The target is an N-acetyltransferase from Bacillota.

Target sequence: MLEELGEEKTKKILLTFSCPYNEDVEYFLHHKAIEFSKQQLSNTFLVVCSHKGLTAFIGYFTIADKVISLTGKHNFSNRLRSRISKFATYHSELKAYLVSAPLIGQLGKNYSNNFNTLISGDELLQIACDKIREAQRILGGKIVYLECEDTIHLKNFYERNGFYEFGKRLIEDDELNKGKYLIKMIKYLI

Starting nanobody (VHH), numbered sequentially along the chain: QVQLQESGGGLVQAGGSLRLSCAASGTIDSTNAVGWYRQAPGKERELVAGIDWLDTTKYADSVKSRFTISRDNAKNTVYLQMNSLKPEDTAVYYCAANLLQFTNPDYWGQGTQVTVSS

The two are predicted to dock like this:
Amino acid sequence: MLEELGEEKTKKILLTFSCPYNEDVEYFLHHKAIEFSKQQLSNTFLVVCSHKGLTAFIGYFTIADKVISLTGKHNFSNRLRSRISKFATYHSELKAYLVSAPLIGQLGKNYSNNFNTLISGDELLQIACDKIREAQRILGGKIVYLECEDTIHLKNFYERNGFYEFGKRLIEDDELNKGKYLIKMIKYLI
Amino acid sequence: QVQLQESGGGLVQAGGSLRLSCAASGTIDSTNAVGWYRQAPGKERELVAGIDWLDTTKYADSVKSRFTISRDNAKNTVYLQMNSLKPEDTAVYYCAANLLQFTNPDYWGQGTQVTVSS
């Protein structure tokens, strides 16, 4: 899209995105997504569908490549722990397993023109996970992670989609969310 | 201020051909969905053909295979090639644009008359 349309036209399309329930998701797409793609910090994927014979822009997500740290006393079942360890490297100085895993950095439905009614949050998350599985068939790995606000609603959403909590981090670099925690969640993709 | 301008209408005999042009200016470009609508006297305006921001095309059943919509991004112009014209195609043809879909277009042209004689 950026290569075919150029930056100005791409911005026009991205500015049609509306997410009144998550200002960070809307702000990222409007202001940061093109620059992050140009710097290869993350890739932005627009989700479209056919609606009334035409193309509707119904949501988006981002993927970045990251390294995560797993300590030996996380809440994982023995089965999950065994599956993860196959892709991890233990570092004795850190007393932790390090795993290279894709991050789903942004995930949001488009509320413009009621297009949010054309897809559920569960369906959008599954599309993001499917895209990661496609990439992993070439690159290897079976793990994805994300970070979410520490609310029961979001934790339940990700847990019913097969994610498990594996840590928290304190938000220190975002003044609006300073002093709050992000829950780190991981999924083993089948 | 006119941002869409139709041209190419006129009188033609049944079985003939006509090409309509919709020249866009201002904020309207290839990221907009553009549609051709028509309105015969006493009837409601109907979508005839459309092309969206991903160049997906749509046609009314009554014109499928006879009409072709296309876009020239360098000229910022959308064309409607109308072949095998029938008297039933007689109408005022309007070009219209929207950001996402053809439904509820934000911008309309002034229209161009197409008359097909039997």
């Amino acid at each position: 899209m950026l290569e075919e349309l150029g930056e100005e036209k791409t911005k026009k399309i991205l500015l049609t995105f509306s997410c009144p329930y998550n200002e960070d998701v809307e702000y990222f797409l409007h202001h940061k997504a093109i620059e992050f793609s140009k710097q290869q910090l993350s890739n932005t994927f627009l989700v479209v569908c056919s609606h009334k014979g035409l193309t509707a822009f119904i949501g988006y997500f981002t993927i970045a490549d990251k390294v995560i740290s797993l300590t030996g006393k996380h809440n994982f079942s023995n089965r999950l722990r065994s599956r993860i360890s196959k892709f991890a490297t233990y570092h004795s100085e850190l007393k932790a397993y390090l795993v290279s895993a894709p991050l789903i950095g942004q995930l949001g439905k488009n509320y413009s023109n009621n297009f949010n009614t054309l897809i559920s949050g569960d369906e959008l998350l599954q599309i993001a996970c499917d895209k990661i599985r496609e990439a992993q068939r070439i690159l290897g790995g079976k793990i994805v992670y994300l970070e979410c606000e520490d609310t029961i609603h979001l934790k339940n959403f990700y847990e019913r989609n097969g994610f498990y909590e594996f840590g928290k981090r304190l938000i220190e670099d975002d003044e609006l969310n300073k002093g709050k925690y992000l829950i780190k969640m991981i999924k083993y993709l089948i | 201020q006119v941002q869409l301008q139709e041209s190419g209408g006129g009188l033609v005999q049944a079985g003939g051909s006509l090409r309509l042009s919709c020249a866009a200016s201002g904020t309207i470009d290839s990221t907009n969905a553009v549609g051709w609508y028509r309105q015969a006297p006493g009837k409601e305006r109907e979508l005839v053909a459309g092309i969206d921001w991903l160049d997906t095309t749509k046609y009314a059943d009554s014109v499928k295979s006879r009409f072709t919509i296309s876009r020239d991004n360098a000229k910022n112009t959308v064309y409607l090639q109308m072949n095998s014209l029938k008297p039933e195609d007689t109408a005022v043809y309007y070009c219209a644009a929207n950001l996402l879909q053809f439904t509820n277009p934000d911008y309309w042209g002034q229209g161009t008359q197409v008359t097909v004689s039997s």

All structures were computed, and whether a mutation strengthened, weakened or preserved binding was likewise predicted rather than measured.

With T31D and L100I, the modelled complex seemed more loosely bound than the starting one. The binder's T31 (CDR1) had rested against target K9 and I13 and hydrogen-bonded to K12, while its L100 (CDR3) lay against target T16. The variant could not be placed reliably. A charge beside hydrophobic I13 may have been costly, but neither mutation was isolated.

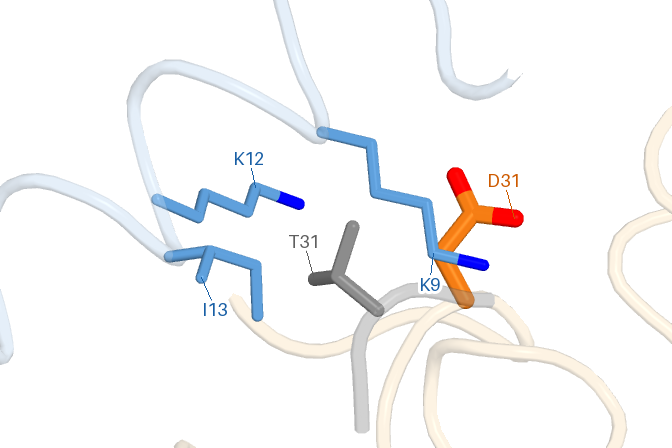
T31D beside target K9, K12 and I13, with the old side chain gray, the new one orange and target residues blue. Only one of the repeated predictions is pictured each time, with dashes for its possible hydrogen bonds; the text counts only contacts that most of the models share.

D29E modified CDR1, and predicted affinity fell sharply. The binder's D29 had leaned on target K9 and formed a salt bridge with K12, whereas the variant had no dependable pose. Glutamate keeps the charge but is one methylene longer, so reach probably mattered here.

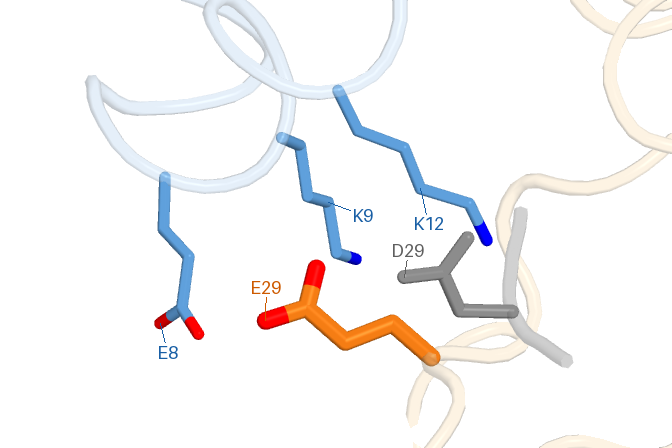
D29E laid onto the earlier design's pose, near target E8, K9 and K12.

For T27S with W53V, the prediction was much worse. The binder's T27 had hydrogen-bonded to target K12 through its backbone, which serine could also do. Its W53 (CDR2) had covered target M1, I13, V48 and T55 and bonded to the T55 backbone. No trustworthy pose emerged, plausibly because valine was too small for that largely hydrophobic patch.

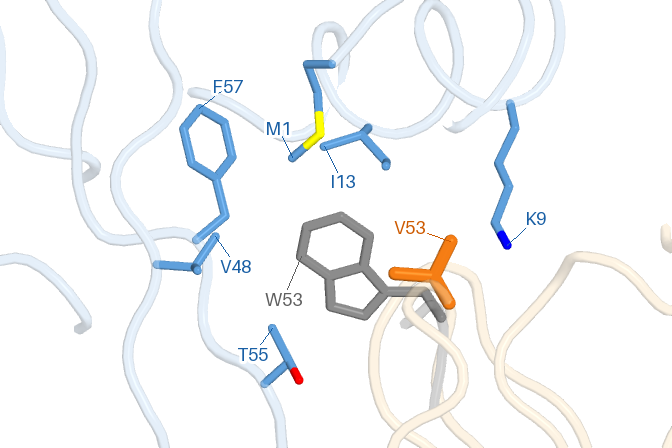
W53V among target M1, K9, I13, V48, T55 and F57.

With T56E and F102Y in place, computed binding dropped steeply. The binder's T56 (CDR2) had hydrogen-bonded to target T55, and its F102 (CDR3) had sat against target L54. The variant's position was too uncertain to tell whether the new charge or the added hydroxyl was responsible.

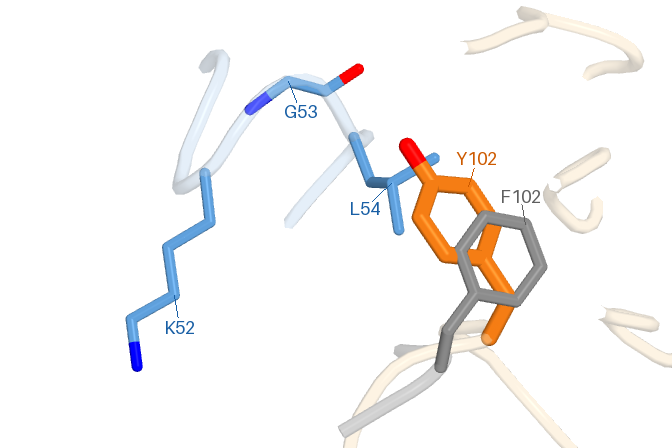
F102Y laid onto the earlier design's pose, near target K52, G53 and L54.

The L54H variant's predicted grip was far looser than the starting design's. The binder's L54 (CDR2) had nestled against target T55, and with histidine the complex could not be modelled with confidence. A flat, polar ring was presumably a poor substitute for an aliphatic side chain.

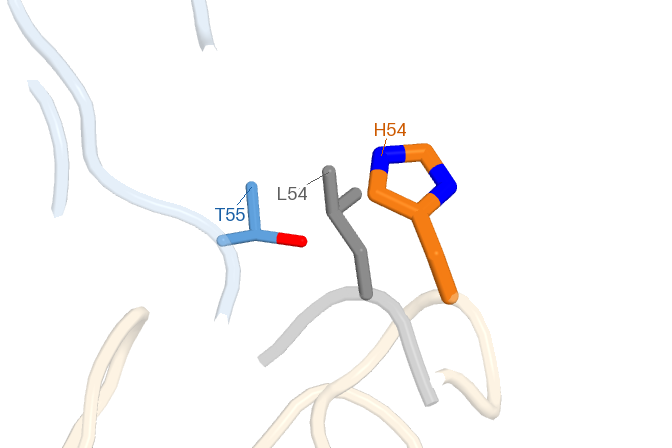
L54H next to target T55.

With K58N and F102L, the complex seemed more tightly bound in the model. The binder's N58 (CDR2) kept the lysine's hydrogen bond to the target K52 backbone and its contact with L54, and also met G53. Its L102 stayed against target L54. Elsewhere, binder L100 reached target F57, while binder N32 lost its bond to K12 and binder W53 left M1. Smaller side chains may have fitted better around target L54, though the credit could not be divided. Both mutations were carried forward.

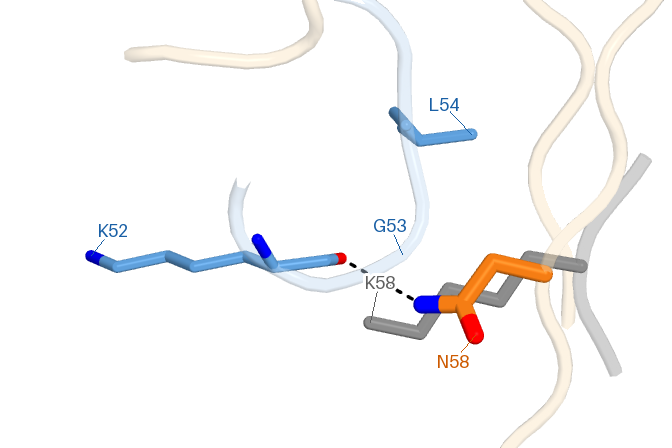
K58N beside target K52, G53 and L54.

L99V and T103L altered CDR3, and predicted affinity held about steady. The shorter V99 only grazed target T16, where leucine had made real contact. L103 settled against target N113 and F115, whereas threonine had only brushed N113, and binder N32 regained its bond to K12. Gains and losses may have cancelled, and the best design so far was unchanged.

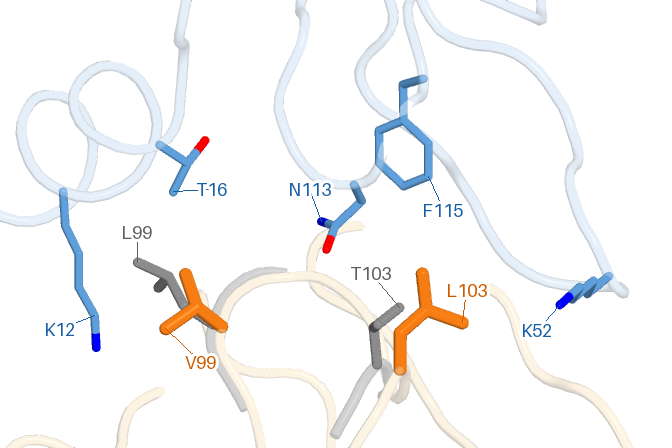
T103L and L99V with target K12, T16, K52, N113 and F115.

S30I with T56I was predicted to be worse than the best design so far. The binder's S30 had hydrogen-bonded to target K9, but I30 found no lasting partner. I56 gave up the bond to target T55 and only skimmed G53, L54 and T55. Binder W53 gained contacts with target K9 and F57, and binder D29 shifted its packing from K9 to K12, but binder T27 and T31 lost their bonds to K12. The loss of polar anchors in CDR1 was a plausible cause.

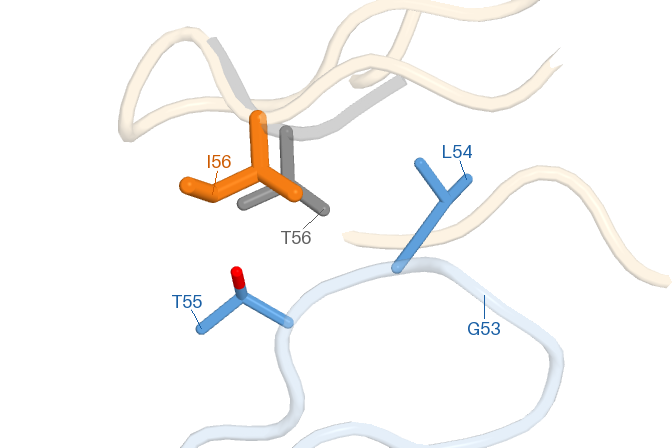
T56I near target G53, L54 and T55.

With T56V and L99I in place, computed binding rose. Like isoleucine before it, the binder's V56 lost the hydrogen bond to target T55 and made only glancing contacts, while I99 lay against target T16 as leucine had. These contacts did not explain the gain. They did suggest that the bond from position 56 was dispensable, making S30I the likelier problem in the previous variant. Both mutations joined the best design so far.

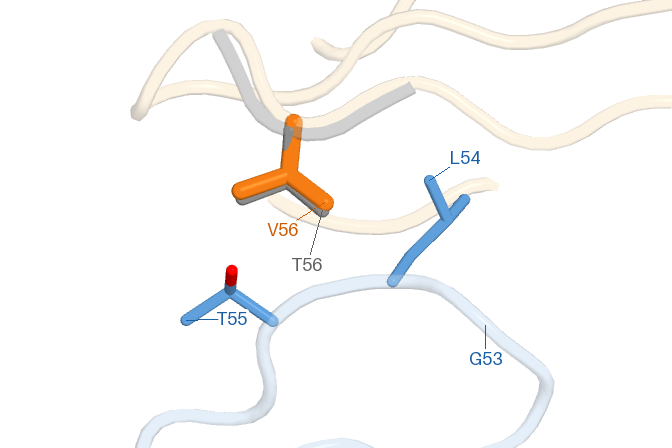
T56V near target G53, L54 and T55.

The S30G and L54R variant had a much looser predicted grip. Glycine lacked the hydroxyl with which the binder's S30 had bonded to target K9, and made no stable contact. R54 still rested on target T55, and binder D52 gained packing there. Either the missing bond or a positive charge near this lysine-rich surface could have done the damage.

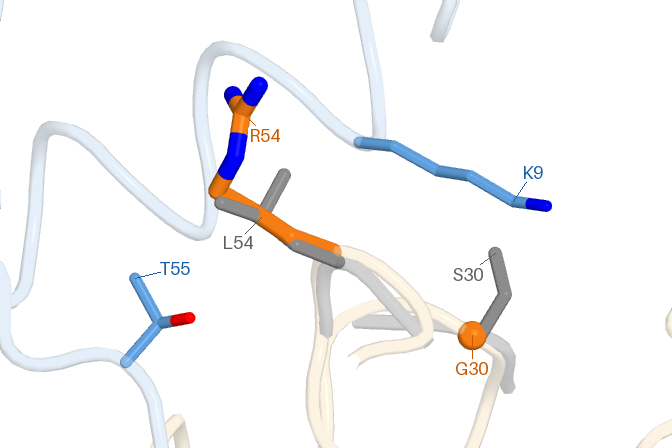
L54R and S30G with target K9 and T55.

With N58K and L102F, the modelled complex seemed far more loosely bound. These mutations restored the starting residues in place of N58, which had bonded to the target K52 backbone, and L102, which had touched target L54. No reliable pose remained, supporting the value of the asparagine and leucine as a pair.

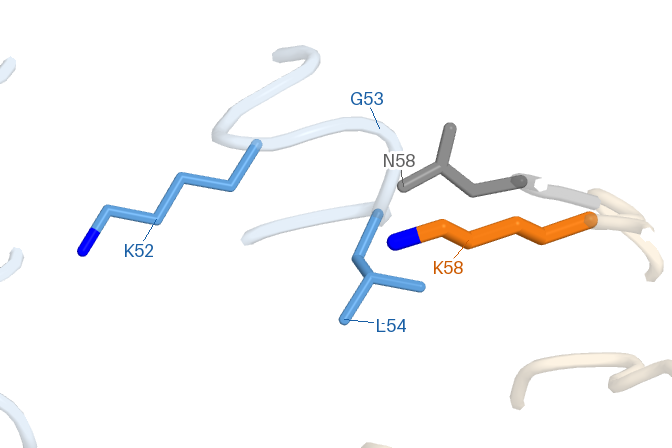
N58K beside target K52, G53 and L54.

T31V and N58F were introduced together, and predicted affinity fell a long way. The binder's V31 touched target K12 instead of K9 and I13. F58 could not keep the bond to the target K52 backbone and made only faint contact with K52, G53 and L54. Binder D52 gained packing on target T55, but binder T27 and S30 lost their bonds to K12 and K9, and binder L100 left I13. Valine has threonine's shape without its hydroxyl, so that polar group may have helped position CDR1.

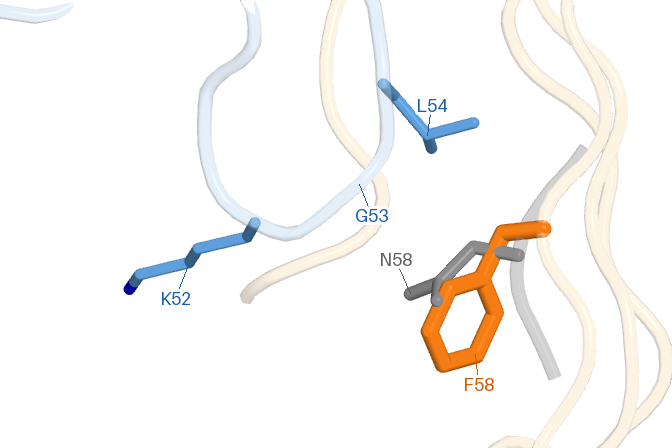
N58F, from the T31V and N58F variant, near target K52, G53 and L54.

N58F with T103Y came out roughly neutral in the prediction. F58 again lacked the bond to target K52, but this time lay against G53 and L54. The binder's T103 had hardly reached target N113, whereas Y103 bonded to the backbones of target H51 and K52 and leaned on K52. Binder Q101 also gained contact with target N113. Tyrosine may have made up for the lost bond, or T31V may have been the main fault in the previous variant. Neither mutation was kept.

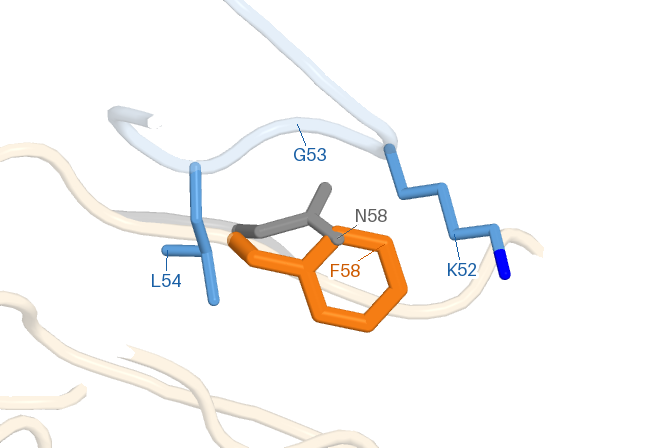
N58F, from the N58F and T103Y variant, near target K52, G53 and L54.

With Q101H in place, computed binding increased. In the best design so far, the binder's Q101 (CDR3) had touched target L54 and T55 and bonded to the T55 backbone. H101 bonded to the backbone of target H51 instead, and fitted against L54, A56 and F115. Its ring probably suited this spot by combining a hydrogen-bonding group with a flat face for hydrophobic neighbours. This isolated mutation was carried forward.

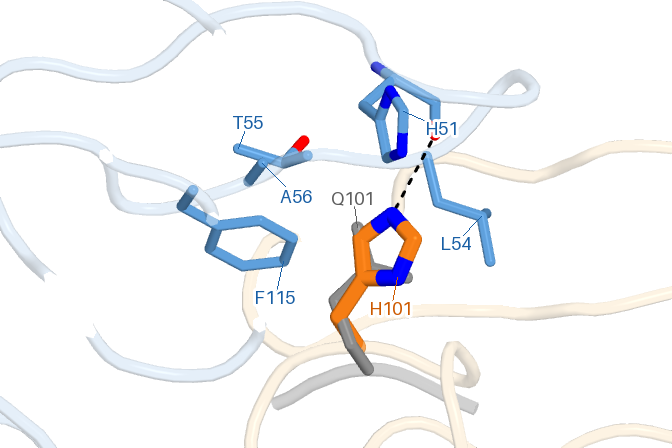
Q101H among target H51, L54, T55, A56 and F115.

The W53V and L102Y variant's predicted grip was far looser than before. The binder's W53 had spanned target I13, V48 and T55, and its L102 had rested on target L54. The variant had no credible pose, as had happened in every variant containing either valine at 53 or tyrosine at 102, although neither was tested alone.

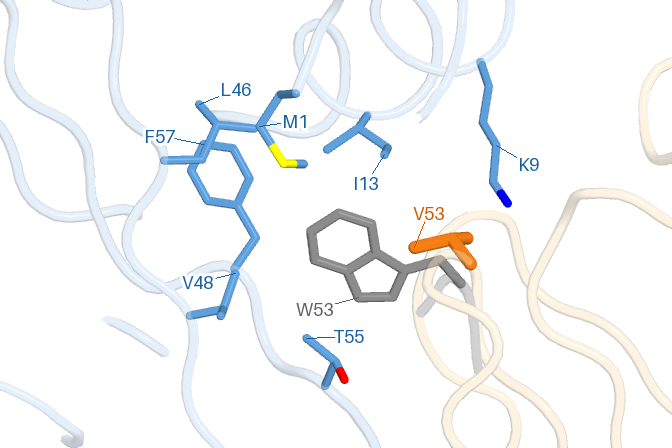
W53V among target M1, K9, I13, L46, V48, T55 and F57.

With S30R and T31S, the modelled complex seemed much more loosely bound. The binder's R30 traded the hydrogen bond to target K9 for contact with L5, and its S31 kept I13 but lost K9. Arginine may have been repelled by the target's lysines, while serine lacked threonine's methyl group for packing.

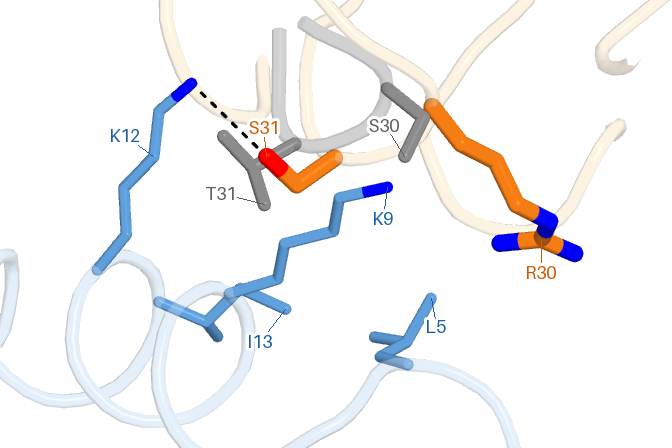
T31S and S30R with target L5, K9, K12 and I13.

The best design overall carried T56V, K58N, L99I, Q101H and F102L. It was predicted to bind far better than the starting nanobody, with a confidently modelled interface.

Final sequence: QVQLQESGGGLVQAGGSLRLSCAASGTIDSTNAVGWYRQAPGKERELVAGIDWLDVTNYADSVKSRFTISRDNAKNTVYLQMNSLKPEDTAVYYCAANILHLTNPDYWGQGTQVTVSS

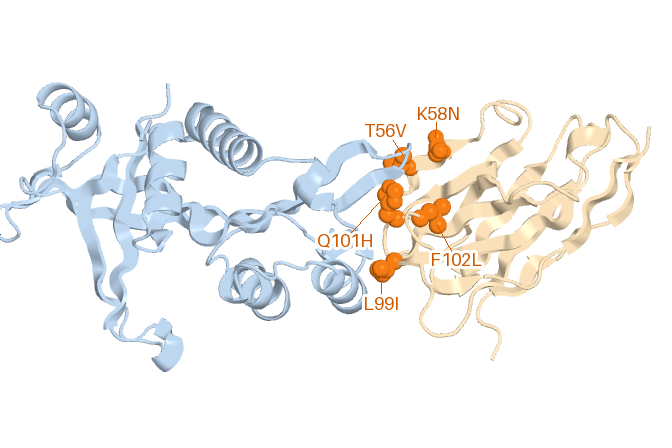
The whole final complex, with the target pale blue, the binder pale orange and side chains that differ from the start as orange spheres.

Against the target helix bearing K9, K12 and I13, the predictions favored short polar residues in CDR1. Binder D29 supplied the salt bridge, S30 a hydrogen bond and T31 packing, supported by the backbone of T27. Glutamate at 29 was disfavored, as was every variant that changed 30 or 31, though those always carried another mutation.

In CDR2, the predictions favored the large aromatic W53 over target I13, V48 and T55, with binder D52 hydrogen-bonding to T55 and binder L54 packed against it. Valine at 53 and polar or charged residues at 54 appeared only in variants predicted to be weaker. Binder position 56 needed no hydrogen bond, and asparagine at 58 suited the target K52 backbone.

In CDR3, the predictions favored aliphatic I99 and L100 around target T16, H101 between target H51, L54, A56 and F115, and leucine rather than an aromatic residue at 102, against target L54. Larger side chains at binder position 103 seemed tolerated but brought no clear predicted gain.